# Engineering a nanobody against phytanoyl-CoA dioxygenase

The target was phytanoyl-CoA dioxygenase from Nostocaceae.

Target sequence: MVQMGVDVPFQGSDYQETHRDFRPLFCDEIVTPLYALAVNFPLVEVTSENGPFQMARGTHVLPREEGIRKIAMGEIPMESFYMQPGDVIVRSPLGLHRGSPNQTNQPRPMIVMGYAMHWVHTPKVDLTLPRDYYESLPEKLQQMLRCQVVEQLPKDKVETYINFKY

Starting nanobody, numbered sequentially rather than by an antibody scheme: QVKLEESGGGLVQAGRSLRLSCAASEHIPGIELMGWFRQAPGKERESVAVILVDSDSASYADSVKGRFTISRDNAKKTLYLQMNSLKPEDTAVYYCAAWLSPDGEPDSWGQGTQVTVSS

Backbone model:
Amino acid sequence: MVQMGVDVPFQGSDYQETHRDFRPLFCDEIVTPLYALAVNFPLVEVTSENGPFQMARGTHVLPREEGIRKIAMGEIPMESFYMQPGDVIVRSPLGLHRGSPNQTNQPRPMIVMGYAMHWVHTPKVDLTLPRDYYESLPEKLQQMLRCQVVEQLPKDKVETYINFKY
Amino acid sequence: QVKLEESGGGLVQAGRSLRLSCAASEHIPGIELMGWFRQAPGKERESVAVILVDSDSASYADSVKGRFTISRDNAKKTLYLQMNSLKPEDTAVYYCAAWLSPDGEPDSWGQGTQVTVSS
């Protein structure tokens, strides 16, 4: 596991820009074999009202601009994924996707976990845990987590959304 | 909302050409994609052509490939559709559309311009 995060749209959120999680390994015109996976699962029920995750199937094997034009032409639908807690989406991080607006007064937390081949370079470690919490986890989880362990969380540590145009 | 106004429609004989224009009434930064749709009587609206604003990269419906050309004039904020070798099957109301984000449904539509192709 090379990355872990959460998307939490609140009431009044707008559409996230349609994007990919990773750049293609080469130029946009070269299709590559899968070298990474993204795993999405909700902590609450996902409905048409609370900001469902949307994805255009098969776009992970297209140049970005071609995928965008095919979505706009109606050749590839931008599908909404309605989910129960316990449901999981396993996808290519190169697939075109977005978050949709949350129209409800409740947040919609969605866990996103990234996995990649061992040769994929991801120098940034996004997860930081206090030592006492880390050491309280089952040993198997301690071995699986790619995290930085610290005695005390940095006072100015801030998790932020960023928009991608990959 | 971007306001879009189509022009250039009319009655034309089969085999001839028309050029449609779509002017944006306001400058709105962030439009990524523009396109043309059409709706014939009794049929669902269908996509005709789309173009990416930054690259001018375009896609066409199979029924119009080789006959229609979508283009833009960035300075005038105008979208064009050059329609050559028109057929009676091209008879429809033509709509201009714009996307702020390239996702399923356009964010803005024009009012439509009628194109009628007589045999």

All structures and effects on binding were predicted by computer, and none was measured.

## CDR3 and the serines of CDR2

The first variant carried L100→K, at a CDR3 position where leucine had no stable contact with the target. As modeled, the swap appeared to leave binding about the same. Lysine found no lasting partner either, suggesting that this side chain contributed little, although binder S101 gained a hydrogen bond to the backbone of target T18. The starting design remained the parent sequence, the best design so far and the basis for further swaps.

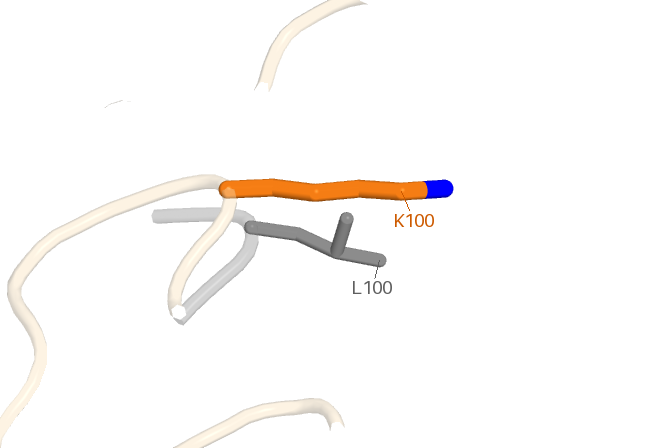
L100→K, with the old side chain gray and the new one orange; target residues, blue in close-ups, are too distant to appear here. Dashes in these pictures mark polar contacts in a single prediction; the text goes by what most predictions agree on, which may be fewer bonds.

In CDR2, S55→G replaced a serine that hydrogen-bonded to E65 on a target helix. This variant was predicted to perform far worse than the parent sequence. It could not be placed reliably on the target, but glycine lacks a hydroxyl and makes the backbone more flexible, and either effect could have contributed.

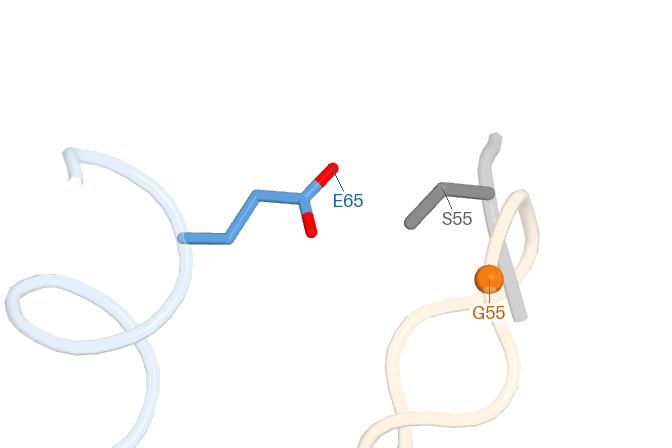
S55→G beside target E65.

S59→T altered a CDR2 serine that hydrogen-bonded to target R69 and packed against it. With this swap, the binder's predicted hold loosened. Threonine kept both interactions and also reached target M73, so the contacts did not explain the loss. Its branched side chain may have fitted less comfortably.

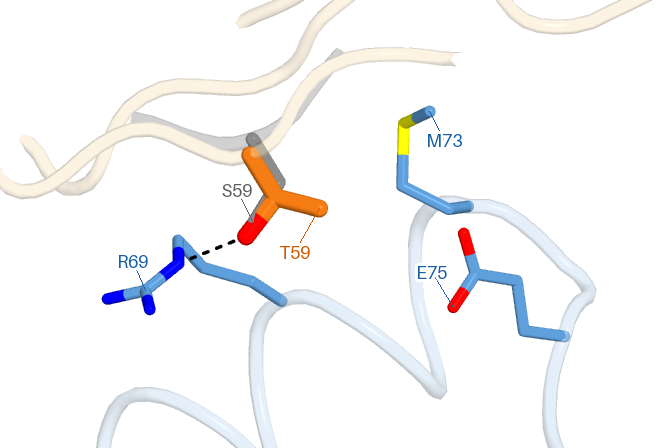
S59→T with target R69, M73 and E75.

S55→G + S57→D changed the CDR2 serines that hydrogen-bonded to target E65 and R69, respectively. The binder showed a large loss in computed affinity relative to the parent sequence. No dependable structure emerged to show whether the aspartate could pair with the arginine. It evidently did not rescue the glycine swap.

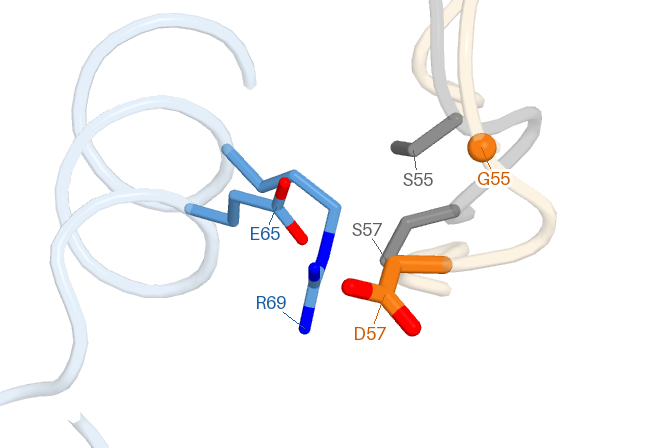
S55→G + S57→D with target E65 and R69.

In CDR3, S101→E replaced a serine that only grazed E17 and T18 in a target loop. Modeled binding appeared essentially unaffected, and the swap was not kept. The glutamate packed against target E17, where repulsion between like charges may have canceled the benefit of closer contact.

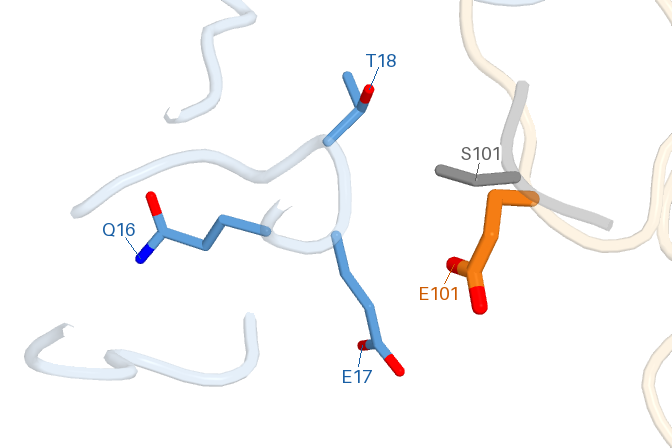
S101→E with target Q16, E17 and T18.

A58→G removed the methyl group of a CDR2 alanine in marginal contact with target R69. The variant performed far worse than the parent sequence in the prediction and had no trustworthy bound position. So faint a contact hardly explained this. Glycine may instead have unsettled the backbone that presented binder S57 and S59.

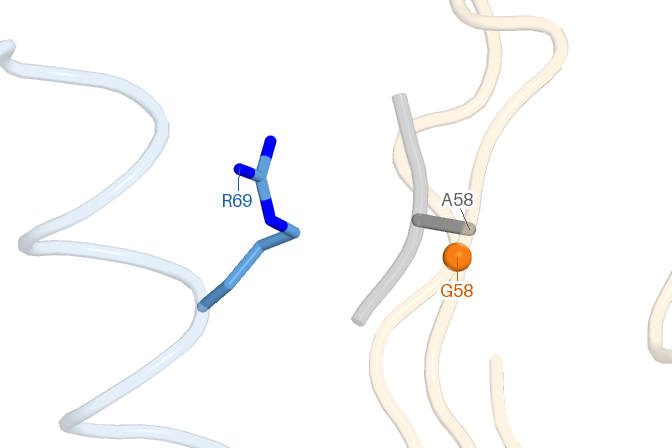
A58→G near target R69.

L52→M + S59→F changed a CDR2 leucine lying against target E65 and R69, along with a serine bonded to that arginine. The predicted hold loosened greatly, and the structure of the complex was uncertain. Phenylalanine added bulk and could not supply the serine's hydrogen bond, but the methionine may also have been responsible.

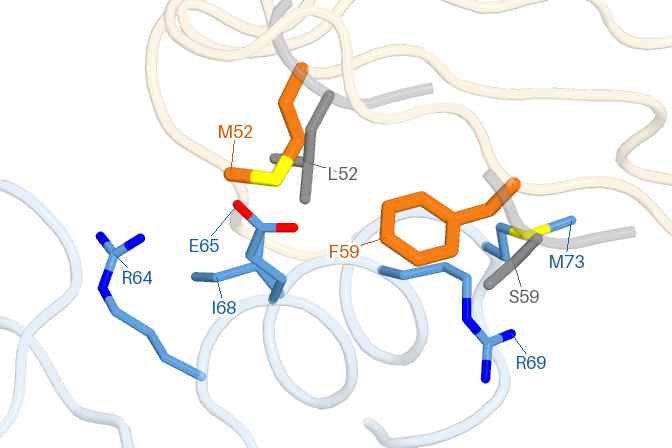
L52→M + S59→F with target R64, E65, I68, R69 and M73.

## CDR1, CDR3 and the target loop

E32→L + S101→D combined swaps at lightly engaged positions: E32 in CDR1 brushed target R64, and S101 brushed target E17 and T18. The binder showed a gain in predicted affinity, and this variant became the parent sequence.

Binder L32 now packed against target I68. Binder D101 rested on target T18, hydrogen-bonded to its side chain and backbone, and formed a salt bridge with R98 on a target strand. Nearby, binder L33 gained packing against target I68 and R69, as did binder P102 against target T18. Aspartate, being shorter than the glutamate tried earlier, plausibly placed its charge among favorable partners rather than beside target E17. Because the swaps came together, neither could claim the gain alone.

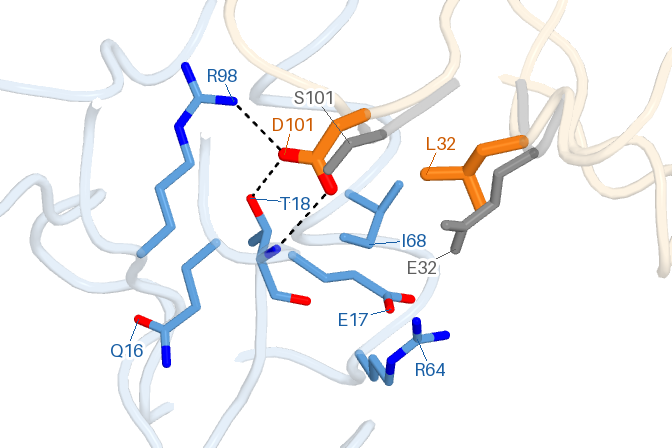
E32→L + S101→D with target residues including T18, R64, I68 and R98.

## CDR2 along the target helix

S55→G was next made in the new parent sequence, where the serine still hydrogen-bonded to target E65. In the model, it appeared to impair binding severely, again leaving no reliable placement. The added contacts elsewhere apparently could not substitute for this serine.

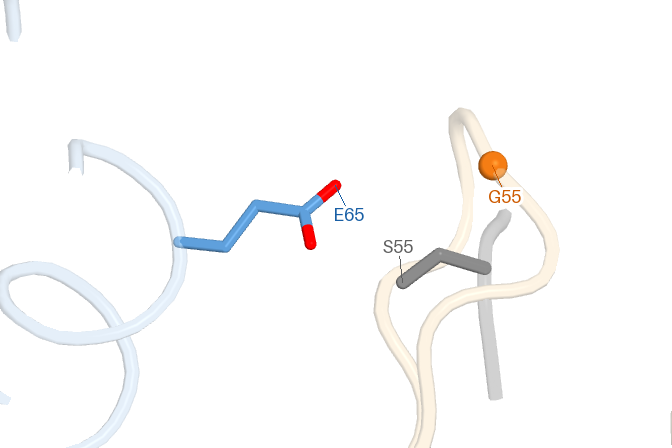
S55→G next to target E65.

S57→K + A58→S changed adjacent CDR2 residues. In the parent sequence, S57 hydrogen-bonded to target E65 and R69, while A58 scarcely met the arginine. The variant was predicted to perform worse. Lysine packed against both target residues and formed a salt bridge with E65, and the backbone of binder S58 bonded to target R69. A small hydroxyl can serve an acid and a base together, whereas lysine attracts one and repels the other. That may explain the loss, although neither swap was tested alone.

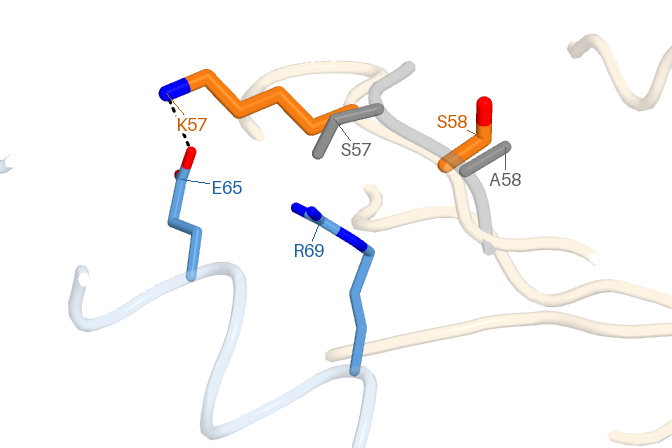
S57→K + A58→S with target E65 and R69.

## CDR3 and CDR2 around the target's arginines

S59→Y + P102→S replaced a serine bonded to target R69 and a CDR3 proline nestled against target T18, I68 and I71. The modeled hold loosened sharply, and no credible complex resulted. Crowding by tyrosine, loss of the proline's rigidity and nonpolar surface, or both could have been the cause.

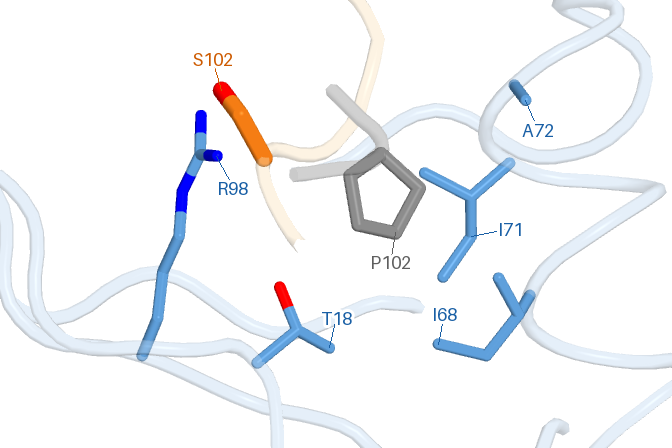
The P102→S swap with target T18, I68, I71, A72 and R98.

A58→F + D101→T changed the alanine at the edge of target R69 and the aspartate linking target T18 and R98. The binder showed a large loss in expected affinity relative to the parent sequence. The backbone of F58 bonded to target R69, but T101 made no persistent contact. Packing also disappeared between binder L32, L33 and P102 and target I68, A72 and I71, respectively. Either swap might have shifted the binder on the helix.

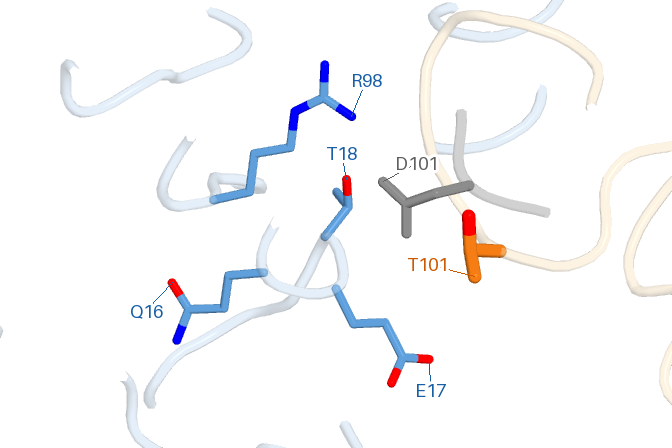
The D101→T swap with target Q16, E17, T18 and R98.

D101→T alone removed the same carboxylate from target T18 and R98 while leaving binder A58 intact. It appeared to impair modeled binding severely, and the binder could not be positioned with confidence. This isolated the importance of position 101: a neutral, branched side chain apparently could not replace the aspartate's hydrogen bonds and charge pairing.

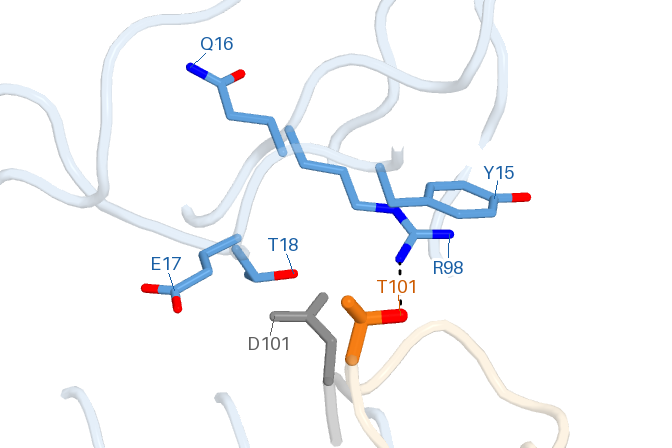
D101→T with target Y15, Q16, E17, T18 and R98.

S59→Q lengthened the CDR2 side chain that bonded to and lay against target R69. The variant's predicted performance was far below that of the parent sequence. Glutamine kept both interactions, and new ones appeared: binder F37 met target M73, binder D54 formed a salt bridge with target R64, and binder W99 bonded to the backbone of target A72. However, binder L33 and L52 lost their packing against target R69, and framework S47 lost its bond to the backbone of target M73. The longer side chain seemed to force a less favorable fit.

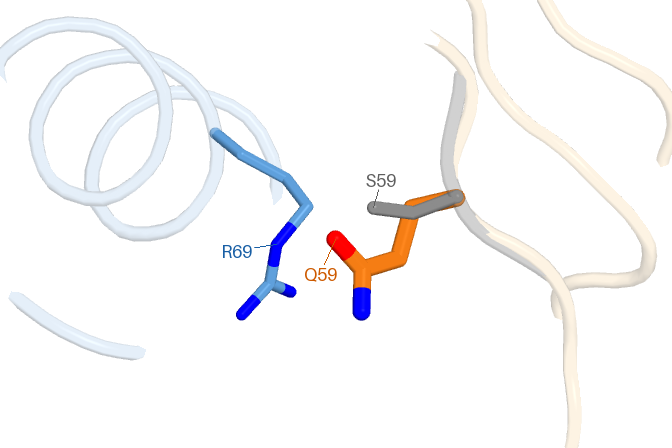
S59→Q near target R69, with the old binder superimposed on the new pose.

G104→S added a side chain to a CDR3 position that only skimmed target I71. The predicted hold tightened, and this variant became the parent sequence. The serine itself made only glancing contact with target I71 and A72, but the backbone of binder P102 gained a hydrogen bond to target R98. Meanwhile, binder L32 lost its packing against target I68, and binder L33 against target R69. The benefit was probably indirect, with serine restricting the loop to a more suitable shape.

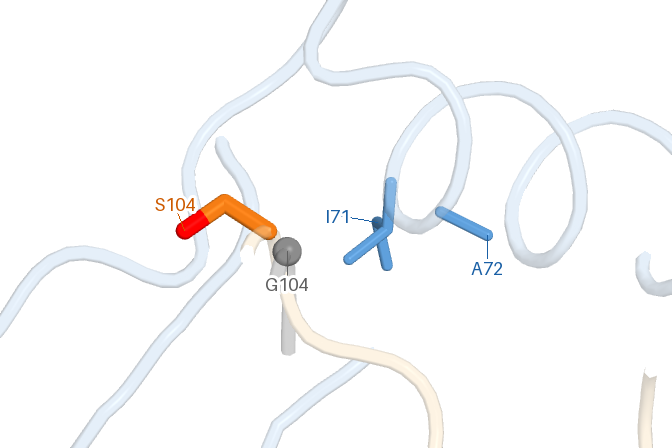
G104→S with target I71 and A72.

S59→N + D101→N put amides in place of the serine bonded to target R69 and the aspartate bonded to target T18 and R98. The binder showed a large loss in predicted affinity, so the parent sequence was retained. N59 still touched target R69 and N101 touched target R98, but the hydrogen bonds and salt bridge at these positions were gone. Binder S47 also lost target M73, and binder V50 lost target A72. New contacts from binder L32, F37 and D54 apparently did not compensate, and the share of each swap remained unresolved.

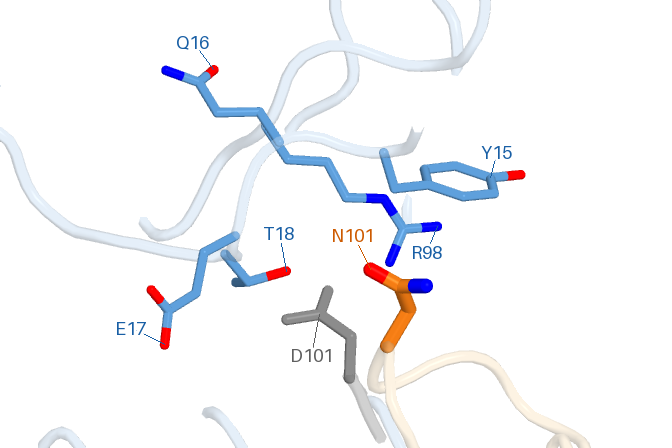
The D101→N swap with target Y15, Q16, E17, T18 and R98.

## The interface as a whole

The best design carried E32→L + S101→D + G104→S. It was predicted to bind far better than the starting nanobody, with moderate confidence in the modeled interface.

Final sequence: QVKLEESGGGLVQAGRSLRLSCAASEHIPGILLMGWFRQAPGKERESVAVILVDSDSASYADSVKGRFTISRDNAKKTLYLQMNSLKPEDTAVYYCAAWLDPDSEPDSWGQGTQVTVSS

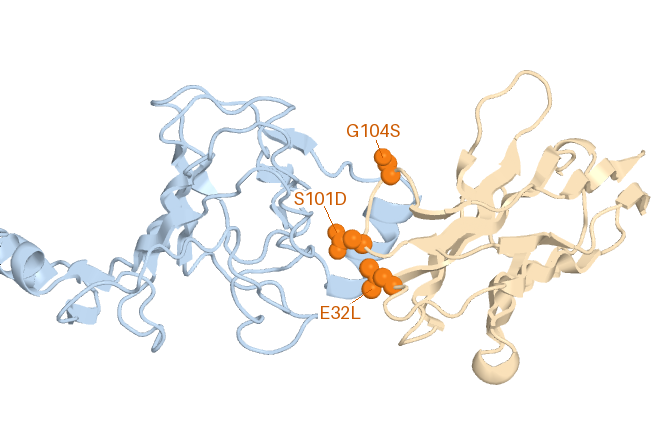
The final complex, with the target pale blue, the binder pale orange and the side chains that differ from the start as orange spheres.

Along the target helix, the predictions favored small hydroxyl side chains at binder positions 55, 57 and 59 to hydrogen-bond with target E65 and R69, with alanine retained at 58. Nonpolar binder residues L33, V50, L52 and W99 supplied packing along the stretch from target E65 to M73, while framework S47 bonded to the backbone of target M73. Of these supporting residues, only L52 was varied, and never alone.

In CDR3, the predictions favored a short acid at 101 to link target T18 and R98. Proline at 102 packed against target T18, I68 and I71, and aspartate at 103 also paired with target R98. Serine was preferred to glycine at 104. Leucine at CDR1 position 32 was carried along without proof of its own value, and position 100 tolerated lysine.

The predictions argued against glycine at 55 or 58 and against threonine or glutamine at 59. Other large residues at 59 and lysine at 57 also fared poorly, though only in paired swaps, and every variant that neutralized D101 fell far behind. Added contacts alone were a poor guide: the favored designs kept the compact polar side chains of CDR2 and changed positions that had been only lightly engaged.